Student: The target is the protein-lysine N-methyltransferase EFM4 from Microbotryomycetes: MADLAASGDAPELGAPLPPSRLGTQDHWNSVYEREVKMFNEIGDEGEVWFGEDSAQDMVEWAEEHFPHLDGRILDLGTGNGQLLFAFSAAGYTSLTGVDYSPLSIQLAESVLAARLASDEHTVSSPPPSFFTADILDVALGETVPHVTDSEEKWDLVTDKGTYDAVCLSDEVRQGRNLRELYVESVSKLLQPGGLFLITSCNWTQAELEKAFVTPASGLSVHSHVPRASFQFGGSTGSSITTVAFEKQ

The starting nanobody, numbered sequentially along its chain, is: QVQLQESGGGLVQPGGSLRLSCAASGFTFSFAIMSWVRQAPGEGREWVSDISVDGNYTFYADSVKGRFTIARDNVKNTLYLLMDSLKSDDTAVYYCAREKLFPGRYYDGNYDHWGQGTQVTVSS

Structure prediction before any mutation:
Amino acid sequence: MADLAASGDAPELGAPLPPSRLGTQDHWNSVYEREVKMFNEIGDEGEVWFGEDSAQDMVEWAEEHFPHLDGRILDLGTGNGQLLFAFSAAGYTSLTGVDYSPLSIQLAESVLAARLASDEHTVSSPPPSFFTADILDVALGETVPHVTDSEEKWDLVTDKGTYDAVCLSDEVRQGRNLRELYVESVSKLLQPGGLFLITSCNWTQAELEKAFVTPASGLSVHSHVPRASFQFGGSTGSSITTVAFEKQ
Amino acid sequence: QVQLQESGGGLVQPGGSLRLSCAASGFTFSFAIMSWVRQAPGEGREWVSDISVDGNYTFYADSVKGRFTIARDNVKNTLYLLMDSLKSDDTAVYYCAREKLFPGRYYDGNYDHWGQGTQVTVSS
């Protein structure tokens, strides 16, 4: 169990959260084992993290602020692929999703195959592509297949809940916490002028700005999505935050 | 109606073993991530172990790792906890629990159904 350094030095804005199993790959593999089983046995495509309204709000932001339908979009921690399916339905044609869980990618590919076989869903041409990858390796200087093996960088990078999970890990790689590696990886993935759009339930807008806007990252605040609602149980509540950053 | 019924608790000497069972009904057991949770006298509830739907992923609290084994039988709709090398600190009521489909990020209340519990007492 990682011990938080919540010393008498007064916690600052954006202080680390207590670690939990939600920050571990084995936990997410366990979640996706269930979702794969449900899809295979009864056709359940899995849950949309923070609800479908949150995914649609991100697409609506993109329609206003990123109207380039052929721009290169990378979704980090893509899960069952539902965010990219929402972008695909809106006409975006260069869609790549990555997740470090192979079961997550298996699920996303199975859902895609079912949607392509059905008349019930609009899917862009070409359809989204999905790959198993650990994007933290980008900050560590590794070539990450399908992510960094092109000379072209990404025009839009999206995150719906992935930074939240990364921040719940107590893992350290080469003396660096995963939160720091994630911010650096995002910065390295973006073209100059590229956008990073993040939806979080664990961090306020001010906390996300402190984490992502640093001299080293080269990121600045671009915009935010005013709203919020929880989608569980049909009740309306607010504790999600969506913010966009621009690479300088 | 969801029902979870634990059994197999009892009094045991330190170093002893017990096997807990939890019979499940009223839901599709093979689609549920299942857990053991314990509560010692005067303490809050402590997570012990989880098992994934097909059993391919198992998780243990540090306090029980290497001594306890979680298992499931999806044909008999039964969850198990094999407890070896029991210590006095393992004295508690042990609950079988079903994980919520959508757990909160800050909650230890990730369970929507609980059994009545079975008492394990390790005499010192």

All structures and outcomes here are computed predictions, not measurements, so real binding may differ.

The first round changes the binder's Phe31 to Ser, Asn56 to Asp, Leu101 to Trp and Gly104 to Leu. What happens?

Tutor: Phe31 rests on the target's Lys37, Met38 and Glu41, Asn56 hydrogen-bonds to its Glu33, Leu101 lies against its Arg34, and Gly104 has no regular partner. The combination is predicted to be very damaging. No reliable pose emerges, so blame cannot be assigned, though losing the ring at 31 may contribute.

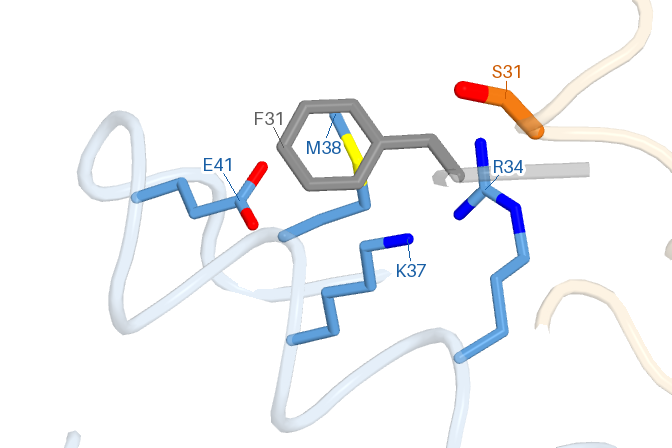
Phe31 to Ser, with the old side chain gray, the new one orange, and target Arg34, Lys37, Met38 and Glu41 blue. In every panel, a dashed line is a polar contact in that particular model; the description keeps to bonds found in a majority of the models.

Student: What about Val53 to Leu? This CDR2 valine sits against target Glu33, Arg34 and Lys37, with a backbone hydrogen bond to Glu33.

Tutor: It comes out far behind the starting design in the prediction, with no dependable placement. Leucine is also hydrophobic but longer, so space against the target helix may be tight.

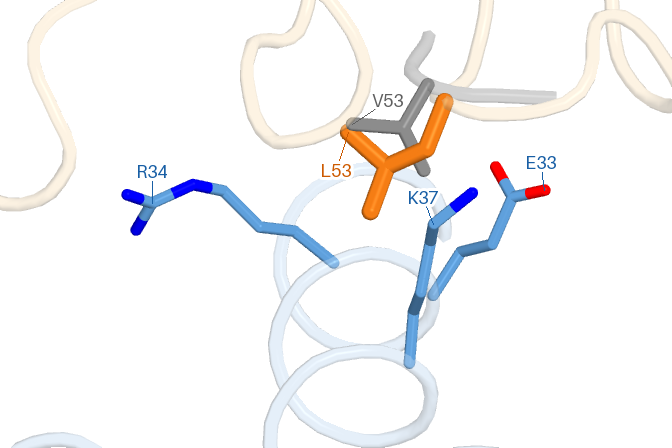
Val53 to Leu, beside target Glu33, Arg34 and Lys37.

Student: Next come Asn56 to Asp and Asn110 to Asp. Asn56 bonds to target Glu33, while Asn110 makes no consistent contact.

Tutor: The pair is predicted to be damaging, and the pose is uncertain. Aspartate at 56 cannot donate asparagine's side-chain hydrogen bond and might repel Glu33, but either mutation could be responsible.

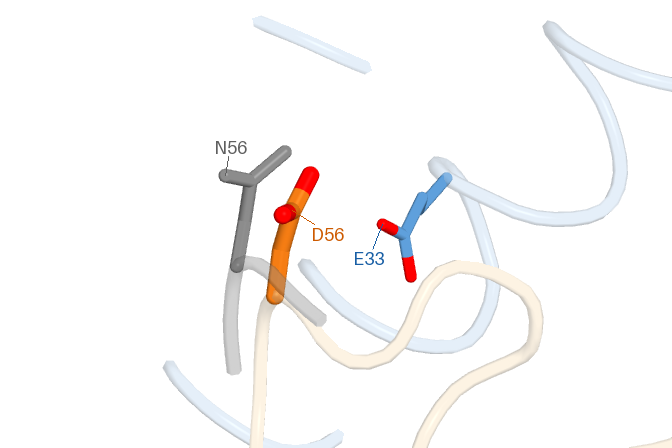
Asn56 to Asp, near target Glu33.

Student: And Phe31 to Tyr, Asp50 to Glu, Tyr57 to Ala and Phe102 to Met?

Tutor: On the target, Phe31 covers Lys37, Met38 and Glu41, Asp50 forms a salt bridge with Arg21, Tyr57 lies along Asn29, Ser30 and Glu33, and Phe102 meets Glu47. This set comes out behind in the prediction. It yields no trustworthy pose; removing Tyr57's broad ring is one possible cause.

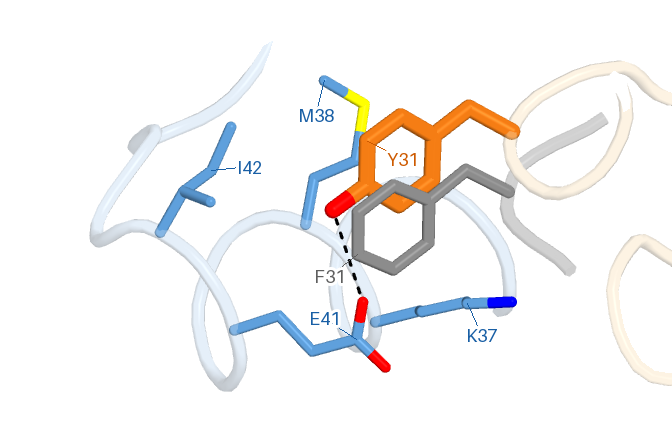
Phe31 to Tyr, with target Lys37, Met38, Glu41 and Ile42.

Student: How does Phe102 to Ile fare alone? That CDR3 ring leans on target Glu47.

Tutor: It is predicted to be advantageous, giving the best design so far. Ile102 has no lasting contact itself, but the binder repositions, bringing its Asp50 and Phe59 against target Arg21 and its Tyr57 against target Asp26. The smaller side chain may let the rest settle better.

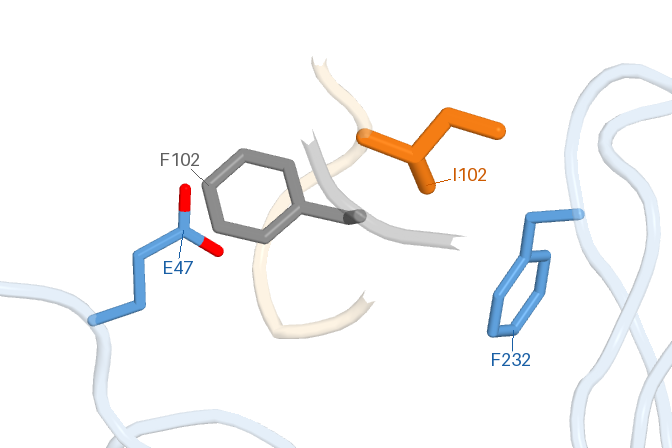
Phe102 to Ile, with target Glu47 and Phe232.

Student: Building on that, what of Ser30 to Trp, Asn56 to Lys, Phe59 to His and Tyr107 to Trp?

Tutor: The binder's Ser30 backbone bonds to target Lys37, and Asn56 to target Glu33. Phe59 and Tyr107 both touch the target's Arg21, His27 and Ser30, and Phe59 also its Asp26. The prediction puts this variant far behind, without a credible pose. Disturbing so many contacts together may be too much.

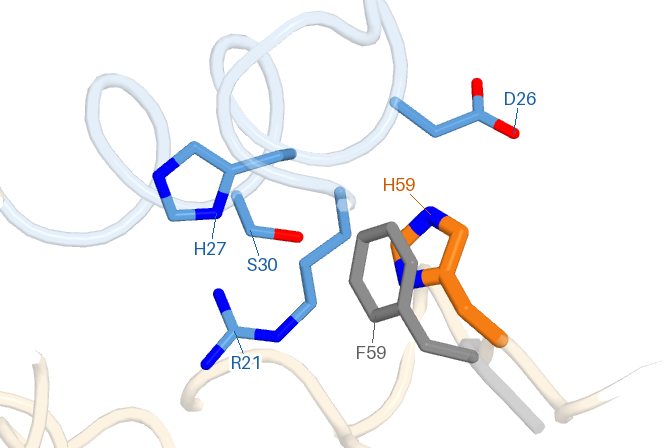
Phe59 to His, among target Arg21, Asp26, His27 and Ser30.

Student: Val53 now lies against target Glu33 and Arg34. What does Val53 to Pro do?

Tutor: That is predicted to be highly damaging, and the binder cannot be placed reliably. Proline restricts the backbone and removes its amide hydrogen, which may distort CDR2. Together with leucine, it suggests that this position needs a particular shape.

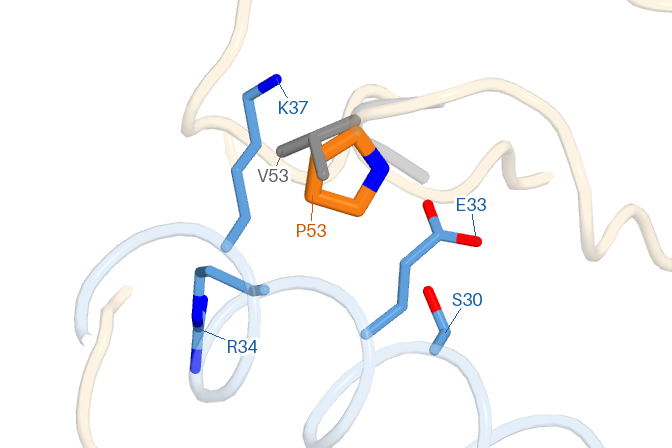
Val53 to Pro, beside target Ser30, Glu33, Arg34 and Lys37.

Student: Then there is Asn56 to Asp with Arg105 to Ala. Asn56 bonds to target Glu33, and Arg105 grazes target Leu22 and Trp49.

Tutor: They come out behind in the prediction. Ala105 grazes the same residues, while Asp56 puts its negative charge beside Glu33. As the binder moves, target Arg21 gains a salt bridge with binder Asp108 but loses packing with Phe59 and Tyr107. Repulsion fits every round containing Asp56, though that mutation never appears alone.

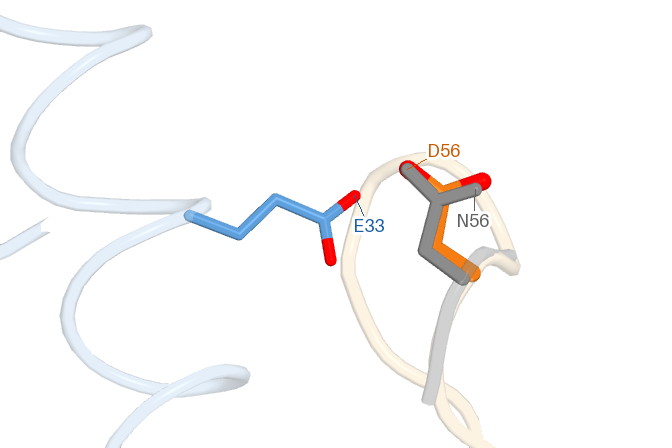
Asn56 to Asp, next to target Glu33.

Student: What about Phe31 to Tyr, Gly104 to Ser, Arg105 to Ala and Tyr111 to Phe?

Tutor: Beforehand, Phe31 covers target Lys37, Met38 and Glu41, Gly104 and Arg105 skim the surface around target Trp49, and Tyr111 has no stable contact. This set comes out ahead in the prediction and is carried forward. Tyr31 keeps a backbone bond to target Arg34 and adds a hydrogen bond to Glu41, as a hydroxyl allows. Ala105 fits against target Leu17, with a backbone bond to Asn202, while Ser104 and Phe111 make only faint contact. In the altered pose, binder Trp47 and Glu99 engage target Arg21. Tyr31 and Ala105 look useful, but both also appear in losing combinations, so the credit belongs to the group.

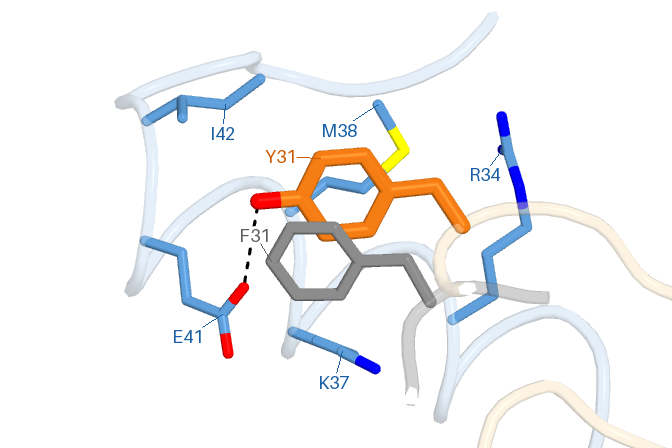
Phe31 to Tyr, with target Arg34, Lys37, Met38, Glu41 and Ile42.

Student: Asn110 now brushes target Leu22. How does Asn110 to Leu turn out?

Tutor: It lands far behind the best design so far in the prediction. Leu110 only skims target Arg21 and Leu22, yet the binder moves: Ile33 leaves target Val31 and Arg34, and Tyr31 loses its bond to Arg34, although CDR2 regains some contacts. The local contacts don't explain so large an effect.

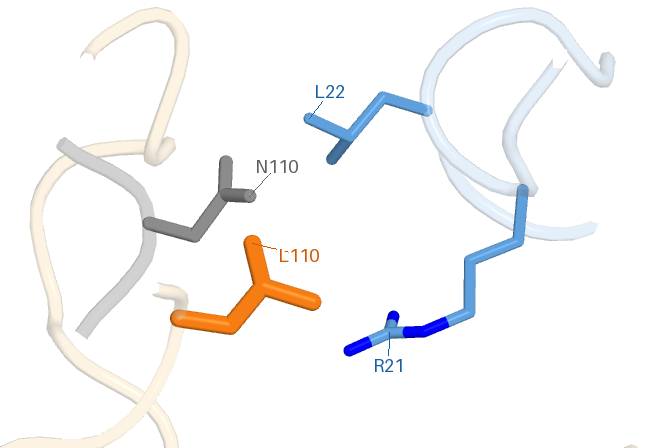
Asn110 to Leu, near target Arg21 and Leu22.

Student: And Ile102 to Phe with Phe111 to Tyr, restoring two starting residues? Ile102 now rests on target Trp49, and Phe111 just reaches target Arg21.

Tutor: Reverting is predicted to be damaging. Phe102 returns to target Glu47, and Tyr111 stays at the fringe of Arg21. Despite gains elsewhere, binder Leu101 loses a backbone bond to target Trp49 and Pro103 leaves target Trp28. As before, a ring at 102 seems to encourage a less favorable pose.

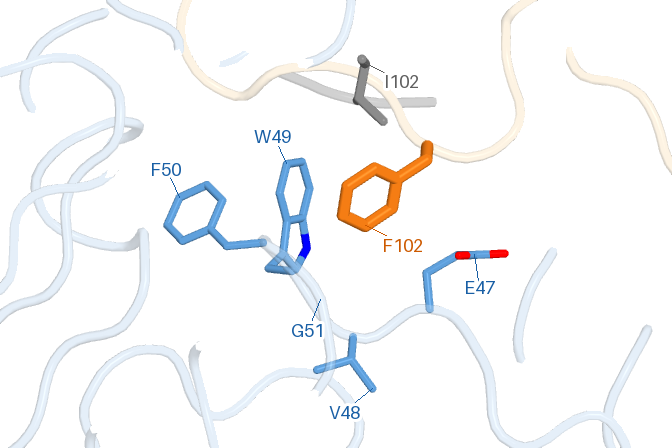
Ile102 to Phe, with the old binder laid onto the new pose, near target Glu47, Val48 and Trp49.

Student: Next are Ser30 to Lys and Gly109 to Leu. Binder Ser30 has a backbone bond to target Lys37, and Gly109 has no regular partner.

Tutor: The pair is predicted to be advantageous, and both mutations are kept. Lys30 forms a salt bridge with target Glu41, and neighboring Tyr31 settles onto target Glu41 and Ile42. Leu109 finds no consistent contact, so the charge pairing is the likelier explanation, although an effect on loop shape remains possible.

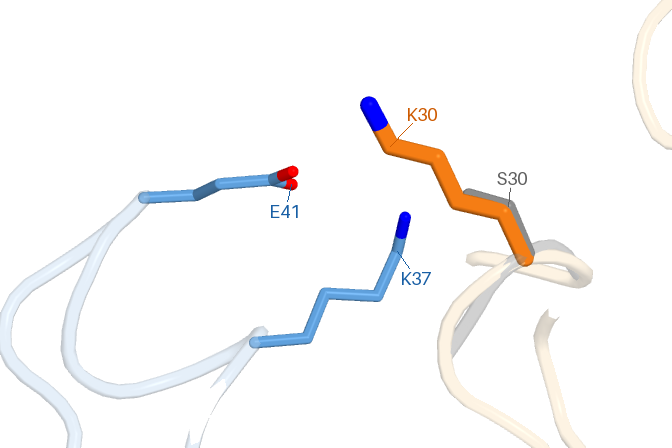
Ser30 to Lys, with target Lys37 and Glu41.

Student: What does Tyr31 to Asp do? The tyrosine covers target Lys37, Met38, Glu41 and Ile42, and bonds to Glu41 and Arg34.

Tutor: It comes out far behind in the prediction, with no convincing pose. Aspartate probably leaves the hydrophobic Met38 and Ile42 uncovered while bringing a like charge toward Glu41.

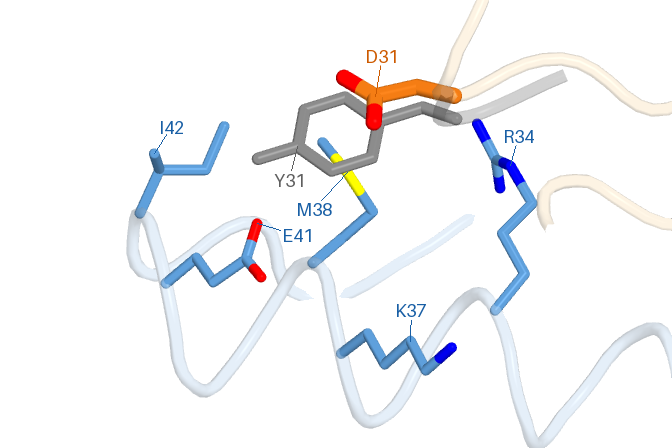
Tyr31 to Asp, with target Arg34, Lys37, Met38, Glu41 and Ile42.

Student: How about Tyr31 to Pro, Ser52 to Tyr, Ile102 to Val and Ser104 to Phe?

Tutor: Tyr31 holds that same patch, Ser52 hydrogen-bonds to target Glu33, and Ile102 and Ser104 lightly touch target Leu22, among other residues. Together the mutations are predicted to be severely damaging. The pose is unresolved, so the lost ring and crowding at the two serine sites are only candidate causes.

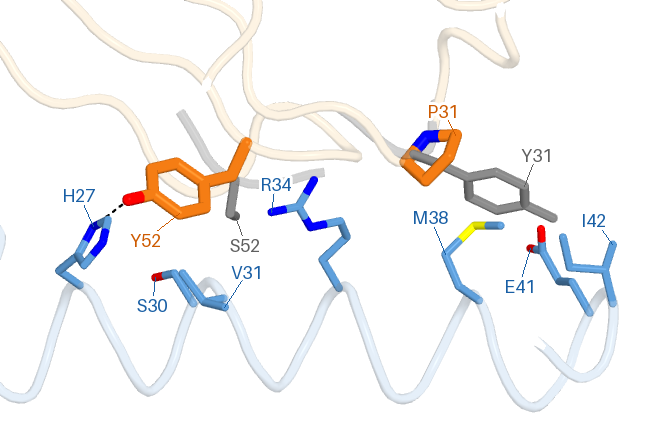
Tyr31 to Pro and Ser52 to Tyr, with target residues including Ser30, Arg34, Met38 and Glu41.

Student: And Ile33 to Asp? This CDR1 isoleucine lies against target Val31 and Arg34.

Tutor: The prediction leaves it far behind. Asp33 hardly reaches target Ser30, Val31 and Arg34, and binder Tyr31 loses its backbone bond to Arg34. No salt bridge with that arginine appears, which suggests that this spot favors hydrophobic packing over an opposite charge.

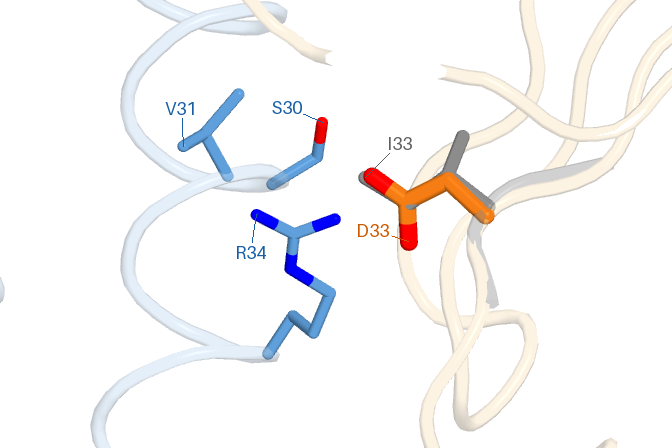
Ile33 to Asp, beside target Ser30, Val31 and Arg34.

Student: What about Tyr31 to Asn, where the ring spans target Lys37, Met38, Glu41 and Ile42?

Tutor: It is predicted to be very damaging. Asn31 retains only the backbone bond to target Arg34 and contact with Met38. Since neutral asparagine also fares badly, aspartate's charge is probably not the whole problem: the large ring seems to matter.

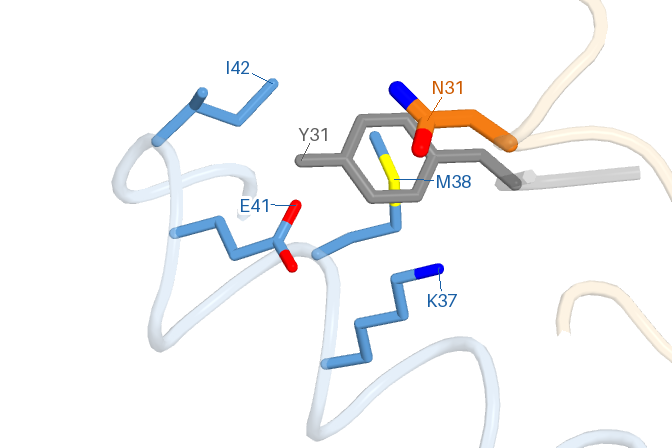
Tyr31 to Asn, with target Lys37, Met38, Glu41 and Ile42.

Student: Which design is best overall?

Tutor: The one carrying Ser30 to Lys, Phe31 to Tyr, Phe102 to Ile, Gly104 to Ser, Arg105 to Ala, Gly109 to Leu and Tyr111 to Phe. It comes out far ahead of the start in the prediction, with moderate confidence in its modelled interface. Its sequence is: QVQLQESGGGLVQPGGSLRLSCAASGFTFKYAIMSWVRQAPGEGREWVSDISVDGNYTFYADSVKGRFTIARDNVKNTLYLLMDSLKSDDTAVYYCAREKLIPSAYYDLNFDHWGQGTQVTVSS

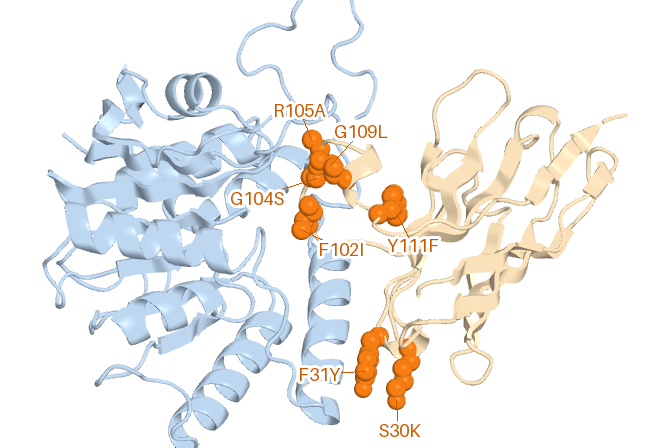
The final complex, with the target pale blue, the binder pale orange, and side chains that differ from the start as orange spheres.

Student: So what does this target want from a binder?

Tutor: The predictions favor a close fit along the target's helical stretch from Asp26 to Ile42. In the binder's CDR1, that means an aromatic ring at 31, a hydrophobic side chain at 33 and probably a positive charge at 30. In CDR2, they favor keeping valine at 53, hydrogen-bond donors at 52 and 56 for target Glu33, and rings at 57 and 59, though only 53 is examined alone.

Binder Trp47 and the acidic Asp50 and Glu99 hold target Arg21. In CDR3, isoleucine is preferred to phenylalanine at 102, Pro103 nestles against target Trp28 and Trp49, and small Ala105 reaches target Leu17 and Asn202.

The predictions argue against small polar residues at binder position 31, aspartate at 33 and probably 56, leucine or proline at 53, and leucine at 110.